Biochemist: The starting design is an antibody Fv against antibiotic biosynthesis monooxygenase from Peptoniphilus.

Target: MKFFTRKILTKENYNKALELLKELRDKSRLEQGCIYYDLYSDVDSPYTIIINEEWENLEFQQKHTQSEHFKRIVPLVAELVKEKSPLIRFDELKEIK

Starting design: VH: QVQLVQSGAEVKKPGSSVKVSCKASGGTSSDYIISWVRQAPGQGLEWMGWISFGYGITNYAQKFQGRVIITADESSNTAYMELNSLKSEDTAVYYCAKKIYDFDTGPGEGITFVDGIWGQGTMVTVSS VL: DIVLTQTPLSLPVSLGDQASISCRSSQSVQDSSGNTYLHWYLQKPGQSPKLLIYKVSNRASGVPDRFSGSGSGTDFTLKISRVEAEDLGVYFCSQDLRSSSKTFGAGTKLELK

Predicted starting complex, target first:
């Protein structure tokens, strides 16, 4: 189960959101079922943080959304973004023969 | 059940400051995000800013930037709003409010953030 | 800032009447996934605001089903199917699409004729 989202911040809120998201990343990586939880910058959109995550299955991802660090950090980040945005689920890319 | 209790009414002179407290009690485990909103007599609602308890992160409405200081004491679950250089137009009821969240909405956008729990209000009167 | 315009500003009613209150936003309050961040509050005389409806049409806990919200785009409506005395007060719409720019409508006073 692969997920992607973009957090679009103001210049003022970027470092605040980045510090929150680093804590979320570090704690999420310790959860059972977390394959990866990674943060990226967007070369074409300054003050944007991309979250890319993979969980073994939906049950583990649902447990993640009930975790103490999720419930504590995600609402704070949502208040820092310019505009609320979705979590996007996607499938693994397949090689073209 | 989360409950917000604010400090009592205050009478202040122009040029002074006021510090209103908002204590959160009840409920469990989530970091509190507390907003401050004021209402002048007979007027509508005006958002002032918010604070997170655990991280001390603040955001202020542009109108109040430089005059308002919002702080929190995580150990006592109490937020504070200090408004400086008071004028008569700052006479208002000052409310604190806590965001409520809905994590179980079904489609992949399960989180709703709205000011759902409000304190009783604190009347601040500014007069000479 | 997103401006919310409520009409009417005063709505005189008799008990048992149906009431309808309009809120128009100066721009969309919808995010890229279709969530619409428009909410309704009731403030009774001498009380703090209380949440009635969130995200256009969802009733908050304990809100009677005579309250309903609807709308799309920039036009939103709160309806009360049968006004009771406890419904009297000032109704505010509110939006919080953007974290730095929460705004409220000016309010609609629901009062007895």
């Amino acid at each position: 189960m692969k997920f992607f989202t973009r957090k679009i911040l103001t210049k003022e809120n970027y470092n605040k959101a980045l510090e929150l998201l680093k804590e979320l990343r570090d704690k999420s990586r310790l959860e059972q079922g977390c394959i990866y939880y990674d943060l990226y910058s967007d070369v074409d959109s300054p003050y944007t943080i991309i979250i890319n995550e993979e969980w073994e299955n939906l049950e583990f991802q649902q447990k993640h959304t009930q975790s103490e660090h999720f419930k504590r950090i995600v609402p704070l980040v949502a208040e820092l973004v310019k505009e609320k945005s979705p979590l996007i689920r996607f499938d693994e890319l397949k090689e073209i023969k | 059940q989360v409950q917000l209790v604010q400090s009592g009414a205050e009478v202040k002179k122009p040029g002074s400051s006021v510090k209103v407290s908002c204590k959160a009690s009840g409920g469990t485990s989530s970091d509190y995000i507390i907003s401050w909103v004021r209402q002048a007599p007979g007027q509508g609602l005006e958002w002032m800013g918010w604070i997170s308890f655990g991280y001390g992160i603040t955001n202020y409405a542009q109108k109040f930037q430089g005059r308002v200081i919002i702080t929190a004491d995580e150990s006592s679950n109490t937020a504070y709003m200090e408004l400086n250089s008071l004028k008569s137009e700052d006479t208002a009821v000052y409310y604190c409010a806590k965001k409520i969240y809905d994590f179980d909405t079904g489609p992949g956008e399960g989180i709703t953030f709205v000011d759902g729990i409000w304190g009783q209000g604190t009347m601040v009167t500014v007069s000479s | 800032d997103i401006v919310l315009t409520q009409t009417p500003l005063s709505l005189p009613v008799s008990l048992g009447d149906q009431a309808s209150i309009s809120c128009r936003s100066s721009q969309s309050v919808q995010d890229s996934s279709g969530n619409t961040y428009l909410h309704w509050y009731l403030q009774k005389p001498g009380q703090s605001p209380k949440l009635l409806i969130y995200k256009v049409s969802n009733r908050a806990s304990g809100v009677p089903d005579r309250f309903s919200g609807s709308g799309s785009g920039t036009d939103f409506t709160l309806k009360i199917s049968r006004v009771e005395a406890e419904d009297l007060g000032v109704y505010f719409c509110s939006q919080d699409l953007r974290s730095s720019s929460k705004t409220f409508g000016a309010g609609t006073k629901l009062e007895l004729k």

How does it sit?

Structural biologist: It has no reliably predicted placement. All structures and outcomes here are computed, not measured. H: and L: mark the binder's heavy and light chains, target residues have no prefix, and numbering is sequential along each chain. Each mutant is made from and compared with the best design so far, the reference.

Biochemist: Does L:L97->Y, in CDR-L3, bring stronger predicted binding than the start?

Structural biologist: Yes, and it becomes the reference. The tyrosine lies against E83 and K84 in a target loop, and its backbone hydrogen-bonds to that of K84. The broad ring may help anchor the pose.

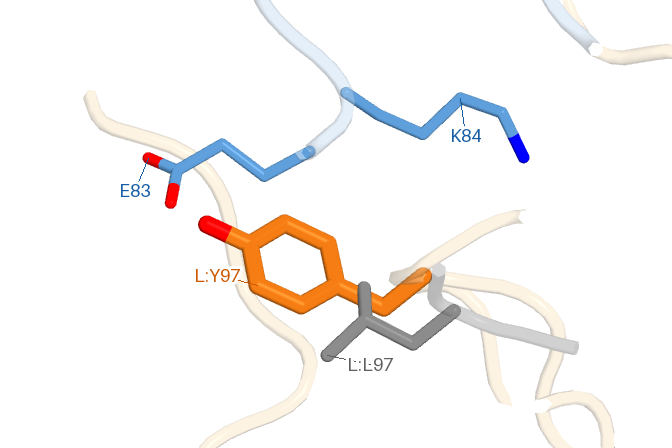
L:L97->Y beside E83 and K84, with the old side chain gray, the new one orange and target residues blue. Only one of the repeated predictions is pictured each time, with dashes for its possible hydrogen bonds; the description keeps to bonds found in a majority of the models.

Biochemist: H:G110, in CDR-H3, grazes L87. Is H:G110->R predicted to bind more strongly?

Structural biologist: No, it appears comparable, so glycine stays. Arginine hydrogen-bonds to Q61 and rests on L87, but the cost of ordering a long side chain may cancel the gain.

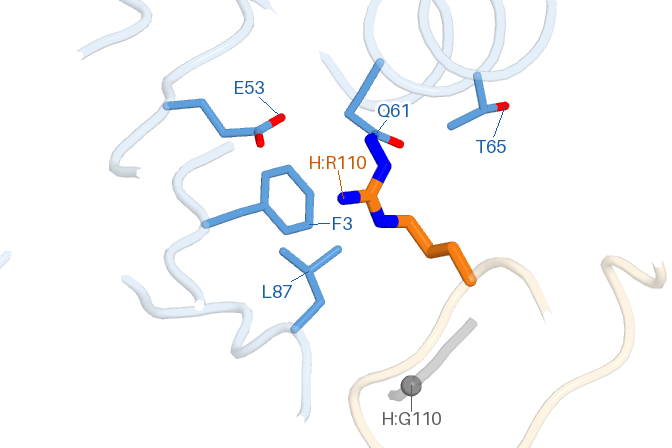
H:G110->R near Q61 and L87, with the old binder laid onto the new pose.

Biochemist: H:G108 makes a backbone hydrogen bond with the L87 main chain, in a target strand. What is your verdict on H:G108->A?

Structural biologist: Neutral; predicted binding is flat, and the reference stands. Alanine only brushes L87, and H:F103 leaves T65, so both interactions seem dispensable here.

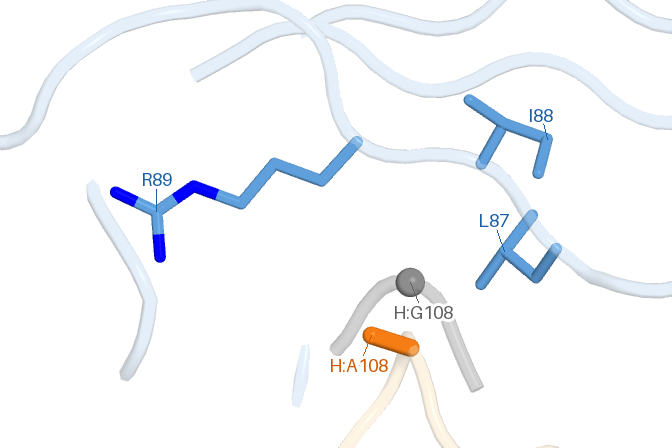
H:G108->A beside L87, I88 and R89.

Biochemist: H:P107 rests against F3 and R89. Does H:P107->I strengthen modelled binding?

Structural biologist: No, it matches the reference, and proline stays. Isoleucine finds no lasting contact, suggesting that this packing contributes little.

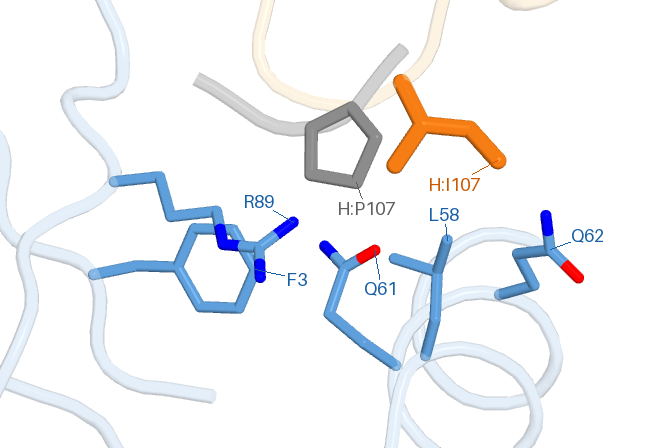
H:P107->I near F3, L58 and R89.

Biochemist: H:I111, also in CDR-H3, leans on F70 in a target helix. Is H:I111->L predicted to bind better?

Structural biologist: Yes, it appears to, and leucine is kept. It still meets F70, while H:F103 loses T65. These contacts don't explain the gain.

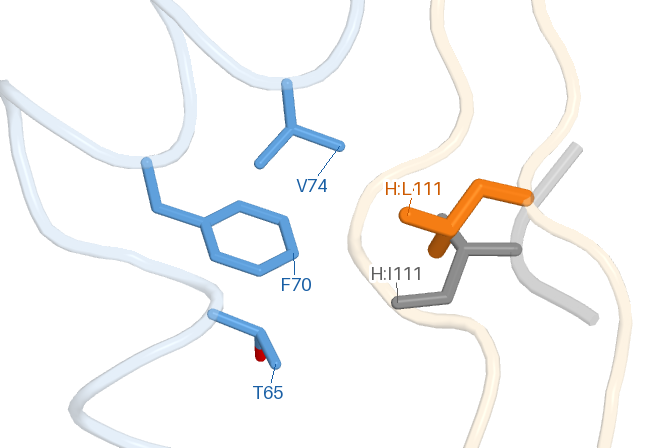
H:I111->L near T65, F70 and V74.

Biochemist: H:F103 covers F70, K71 and P75. How do you judge H:F103->S?

Structural biologist: Neutral; computed binding is level, so phenylalanine remains. Serine hydrogen-bonds to Q66, and H:Y101 loses P75. The polar bond may offset the lost packing.

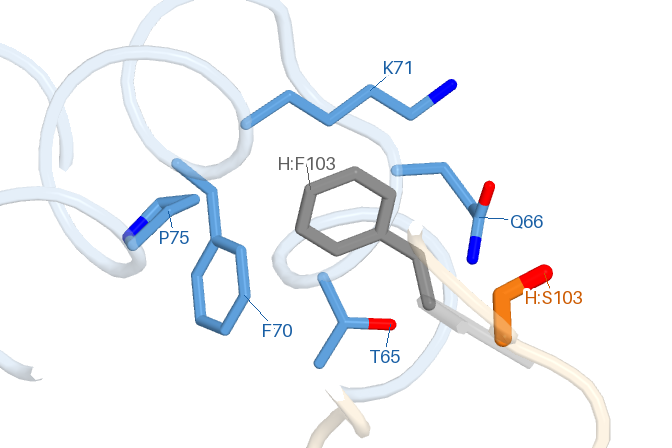
H:F103->S near Q66, F70, K71 and P75.

Biochemist: H:F113, in CDR-H3, sits on V74, P75 and A78. Does H:F113->N bring stronger binding?

Structural biologist: Yes, stronger binding is predicted, and this is the new reference. Asparagine hydrogen-bonds to E79 and the P75 backbone, while H:L111 shifts from F70 to V74. A compact amide probably satisfies polar groups on this helix that a phenyl ring cannot.

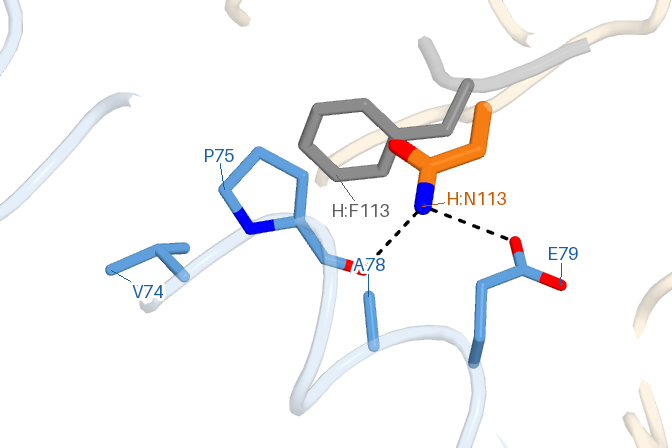
H:F113->N beside V74, P75, A78 and E79.

Biochemist: L:Y37, in CDR-L1, lies against K84. Is L:Y37->K predicted to bind more strongly?

Structural biologist: No, it appears far weaker, and tyrosine stays. The mutant cannot be placed with confidence. Swapping a ring for a positive charge beside K84 plausibly replaces packing with repulsion.

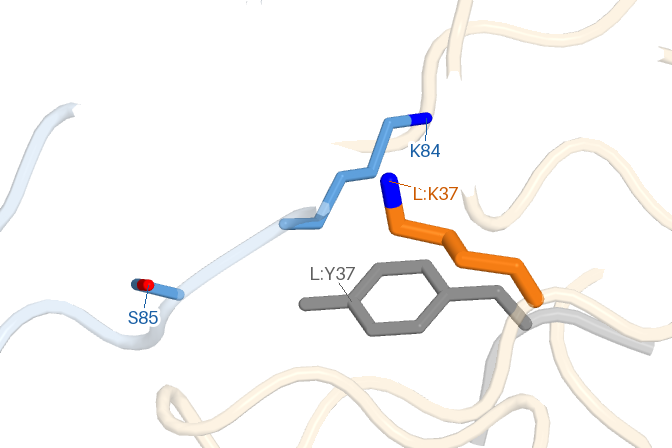
L:Y37->K near K84 and S85, with the mutant laid onto the earlier design's pose.

Biochemist: H:I33, in CDR-H1, contacts P75, L76 and E79. What is the verdict on H:I33->V?

Structural biologist: Unfavourable; predicted binding goes down, so isoleucine remains. Valine only skims L76. H:I57 gains L20 and H:P107 gains F3, but H:T105 loses T65. One carbon shorter, valine probably underfills the space against the helix.

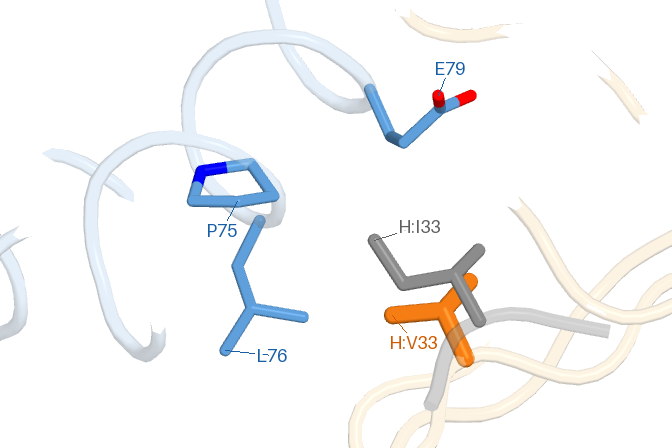
H:I33->V beside P75, L76 and E79.

Biochemist: H:E109 pairs backbones with L87, and L:R98 packs against E83 and forms a salt bridge with it. Do H:E109->G and L:R98->Q together strengthen binding?

Structural biologist: Yes, in the prediction, and both carry forward. Glycine keeps the backbone bond, while glutamine just grazes K82 and E83. H:I57 gains packing with L20, as does H:N113 with E79, and the H:T58 backbone bonds to K16. The interface may settle better overall, but neither mutation can be credited alone.

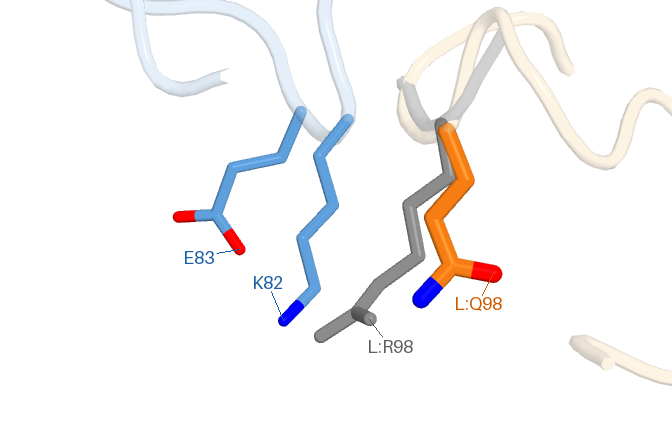
L:R98->Q beside K82 and E83.

Biochemist: H:T58, in CDR-H2, has that bond to K16, and L:Y37 still meets K84. Is H:T58->R with L:Y37->E predicted to bind more strongly?

Structural biologist: No, it looks far weaker, and neither is kept. Arginine hardly reaches K16, though H:I57 now does, and glutamate still lies against K84. CDR-H3 loses contacts from H:K99 to E79, H:P107 to R89 and H:G108 to L87. The effects can't be separated, but poor results with either charge at L:Y37 suggest that its ring matters.

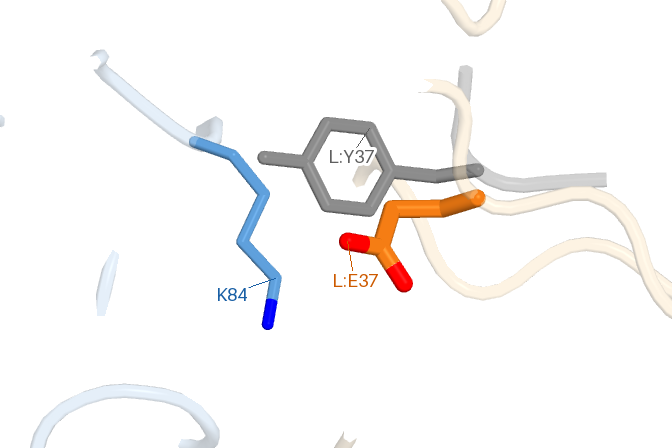
L:Y37->E beside K84.

Biochemist: H:N113 bonds to E79 and the P75 backbone. How do you rate H:N113->K?

Structural biologist: Very unfavourable; modelled binding falls sharply, and asparagine stays. No dependable pose emerges. Despite the nearby acid, lysine may be too long, and it cannot reproduce the amide's hydrogen-bond geometry.

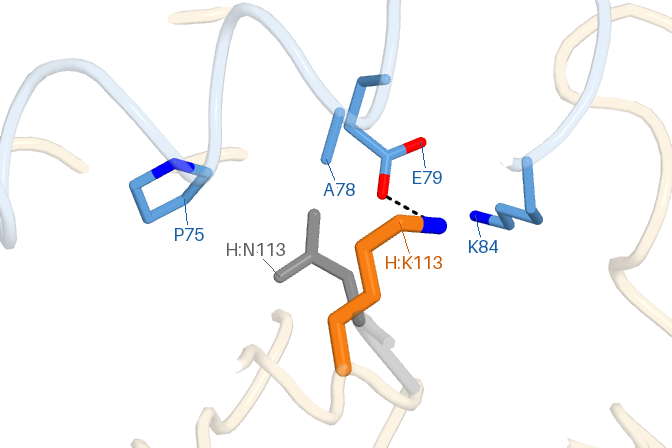
H:N113->K near P75, A78, E79 and K84.

Biochemist: L:S100, in CDR-L3, lightly touches T10, V81 and K82. Does L:S100->P bring stronger predicted binding?

Structural biologist: Yes, and it joins the reference. Proline makes no persistent contact, but L:Q98 now packs against and hydrogen-bonds to E83, and the H:L111 backbone bonds to K84. L:S99 gives up contacts with A78, E79 and V81. Proline probably acts by restricting the loop's shape.

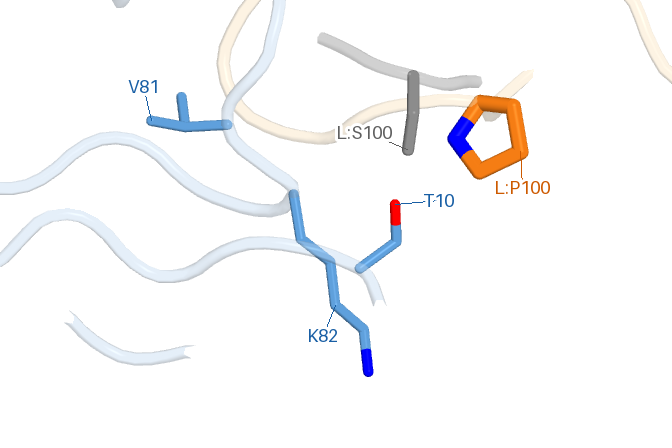
L:S100->P near T10, V81 and K82.

Biochemist: H:G109 pairs with the L87 backbone, and L:S32, in CDR-L1, brushes P86. Is H:G109->F with L:S32->K predicted to bind better?

Structural biologist: No, it appears comparable, so neither is adopted. Phenylalanine keeps the backbone bond and adds packing against L87, while lysine has no stable partner. That bond survives with glutamate, glycine or phenylalanine, suggesting a mostly main-chain role.

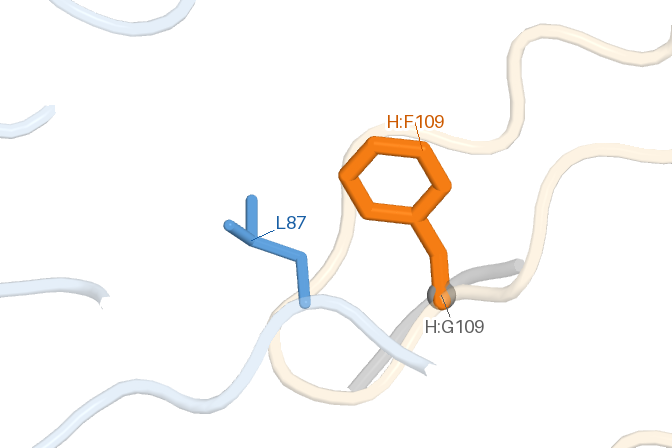
H:G109->F beside L87.

Biochemist: L:D96, in CDR-L3, holds K84 through a salt bridge and a backbone hydrogen bond. What is your verdict on L:D96->Y?

Structural biologist: Unfavourable; predicted binding drops, and aspartate stays. The backbone bond persists, but the salt bridge goes, as do hydrogen bonds from H:L111 to K84 and from L:Y97 and L:Q98 to E83. L:S99 gains one to the E79 backbone. The charge probably holds K84 in place for its neighbours.

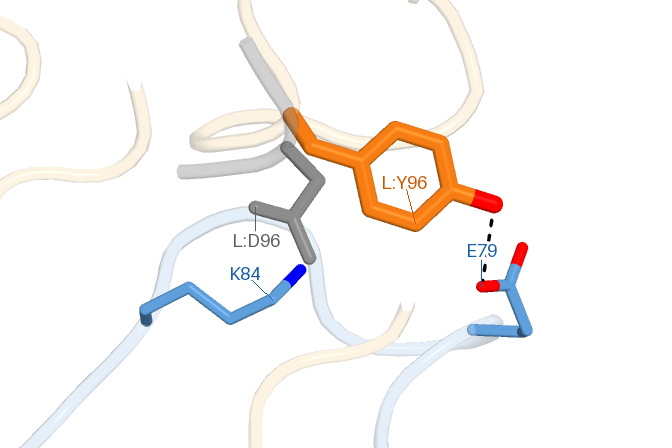
L:D96->Y near E79 and K84.

Biochemist: Which design is best overall?

Structural biologist: The one carrying H:E109->G, H:I111->L, H:F113->N, L:L97->Y, L:R98->Q and L:S100->P. Its predicted binding is far better than the start's, with a confidently modelled interface.

Final design: VH: QVQLVQSGAEVKKPGSSVKVSCKASGGTSSDYIISWVRQAPGQGLEWMGWISFGYGITNYAQKFQGRVIITADESSNTAYMELNSLKSEDTAVYYCAKKIYDFDTGPGGGLTNVDGIWGQGTMVTVSS VL: DIVLTQTPLSLPVSLGDQASISCRSSQSVQDSSGNTYLHWYLQKPGQSPKLLIYKVSNRASGVPDRFSGSGSGTDFTLKISRVEAEDLGVYFCSQDYQSPSKTFGAGTKLELK

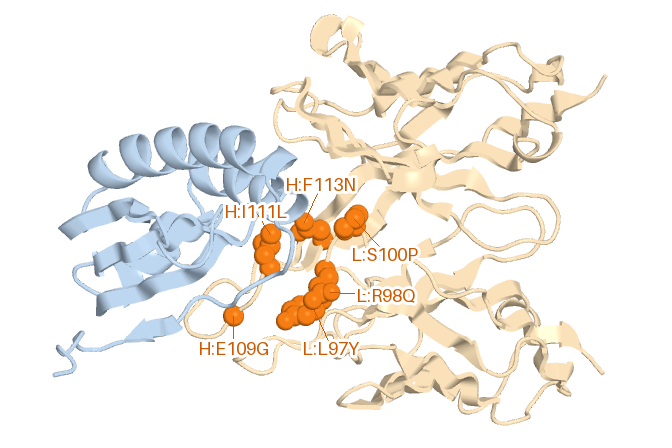
The final complex, with the target pale blue, the binder pale orange and side chains that differ from the start as orange spheres.

Biochemist: What does this target want from a binder?

Structural biologist: Around E83 and K84, the predictions favour aromatic rings at L:Y37 and L:Y97, an acid at L:D96 and a nearby proline, L:P100. Along the helical surface from P75 to E79, they favour aliphatic packing from H:I33 and H:L111 and a small amide at H:N113. L87 is held through backbone bonds, and larger side chains nearby bring no clear benefit. They argue against shortening H:I33, removing the L:D96 charge, putting a charge at L:Y37 or placing lysine at H:N113.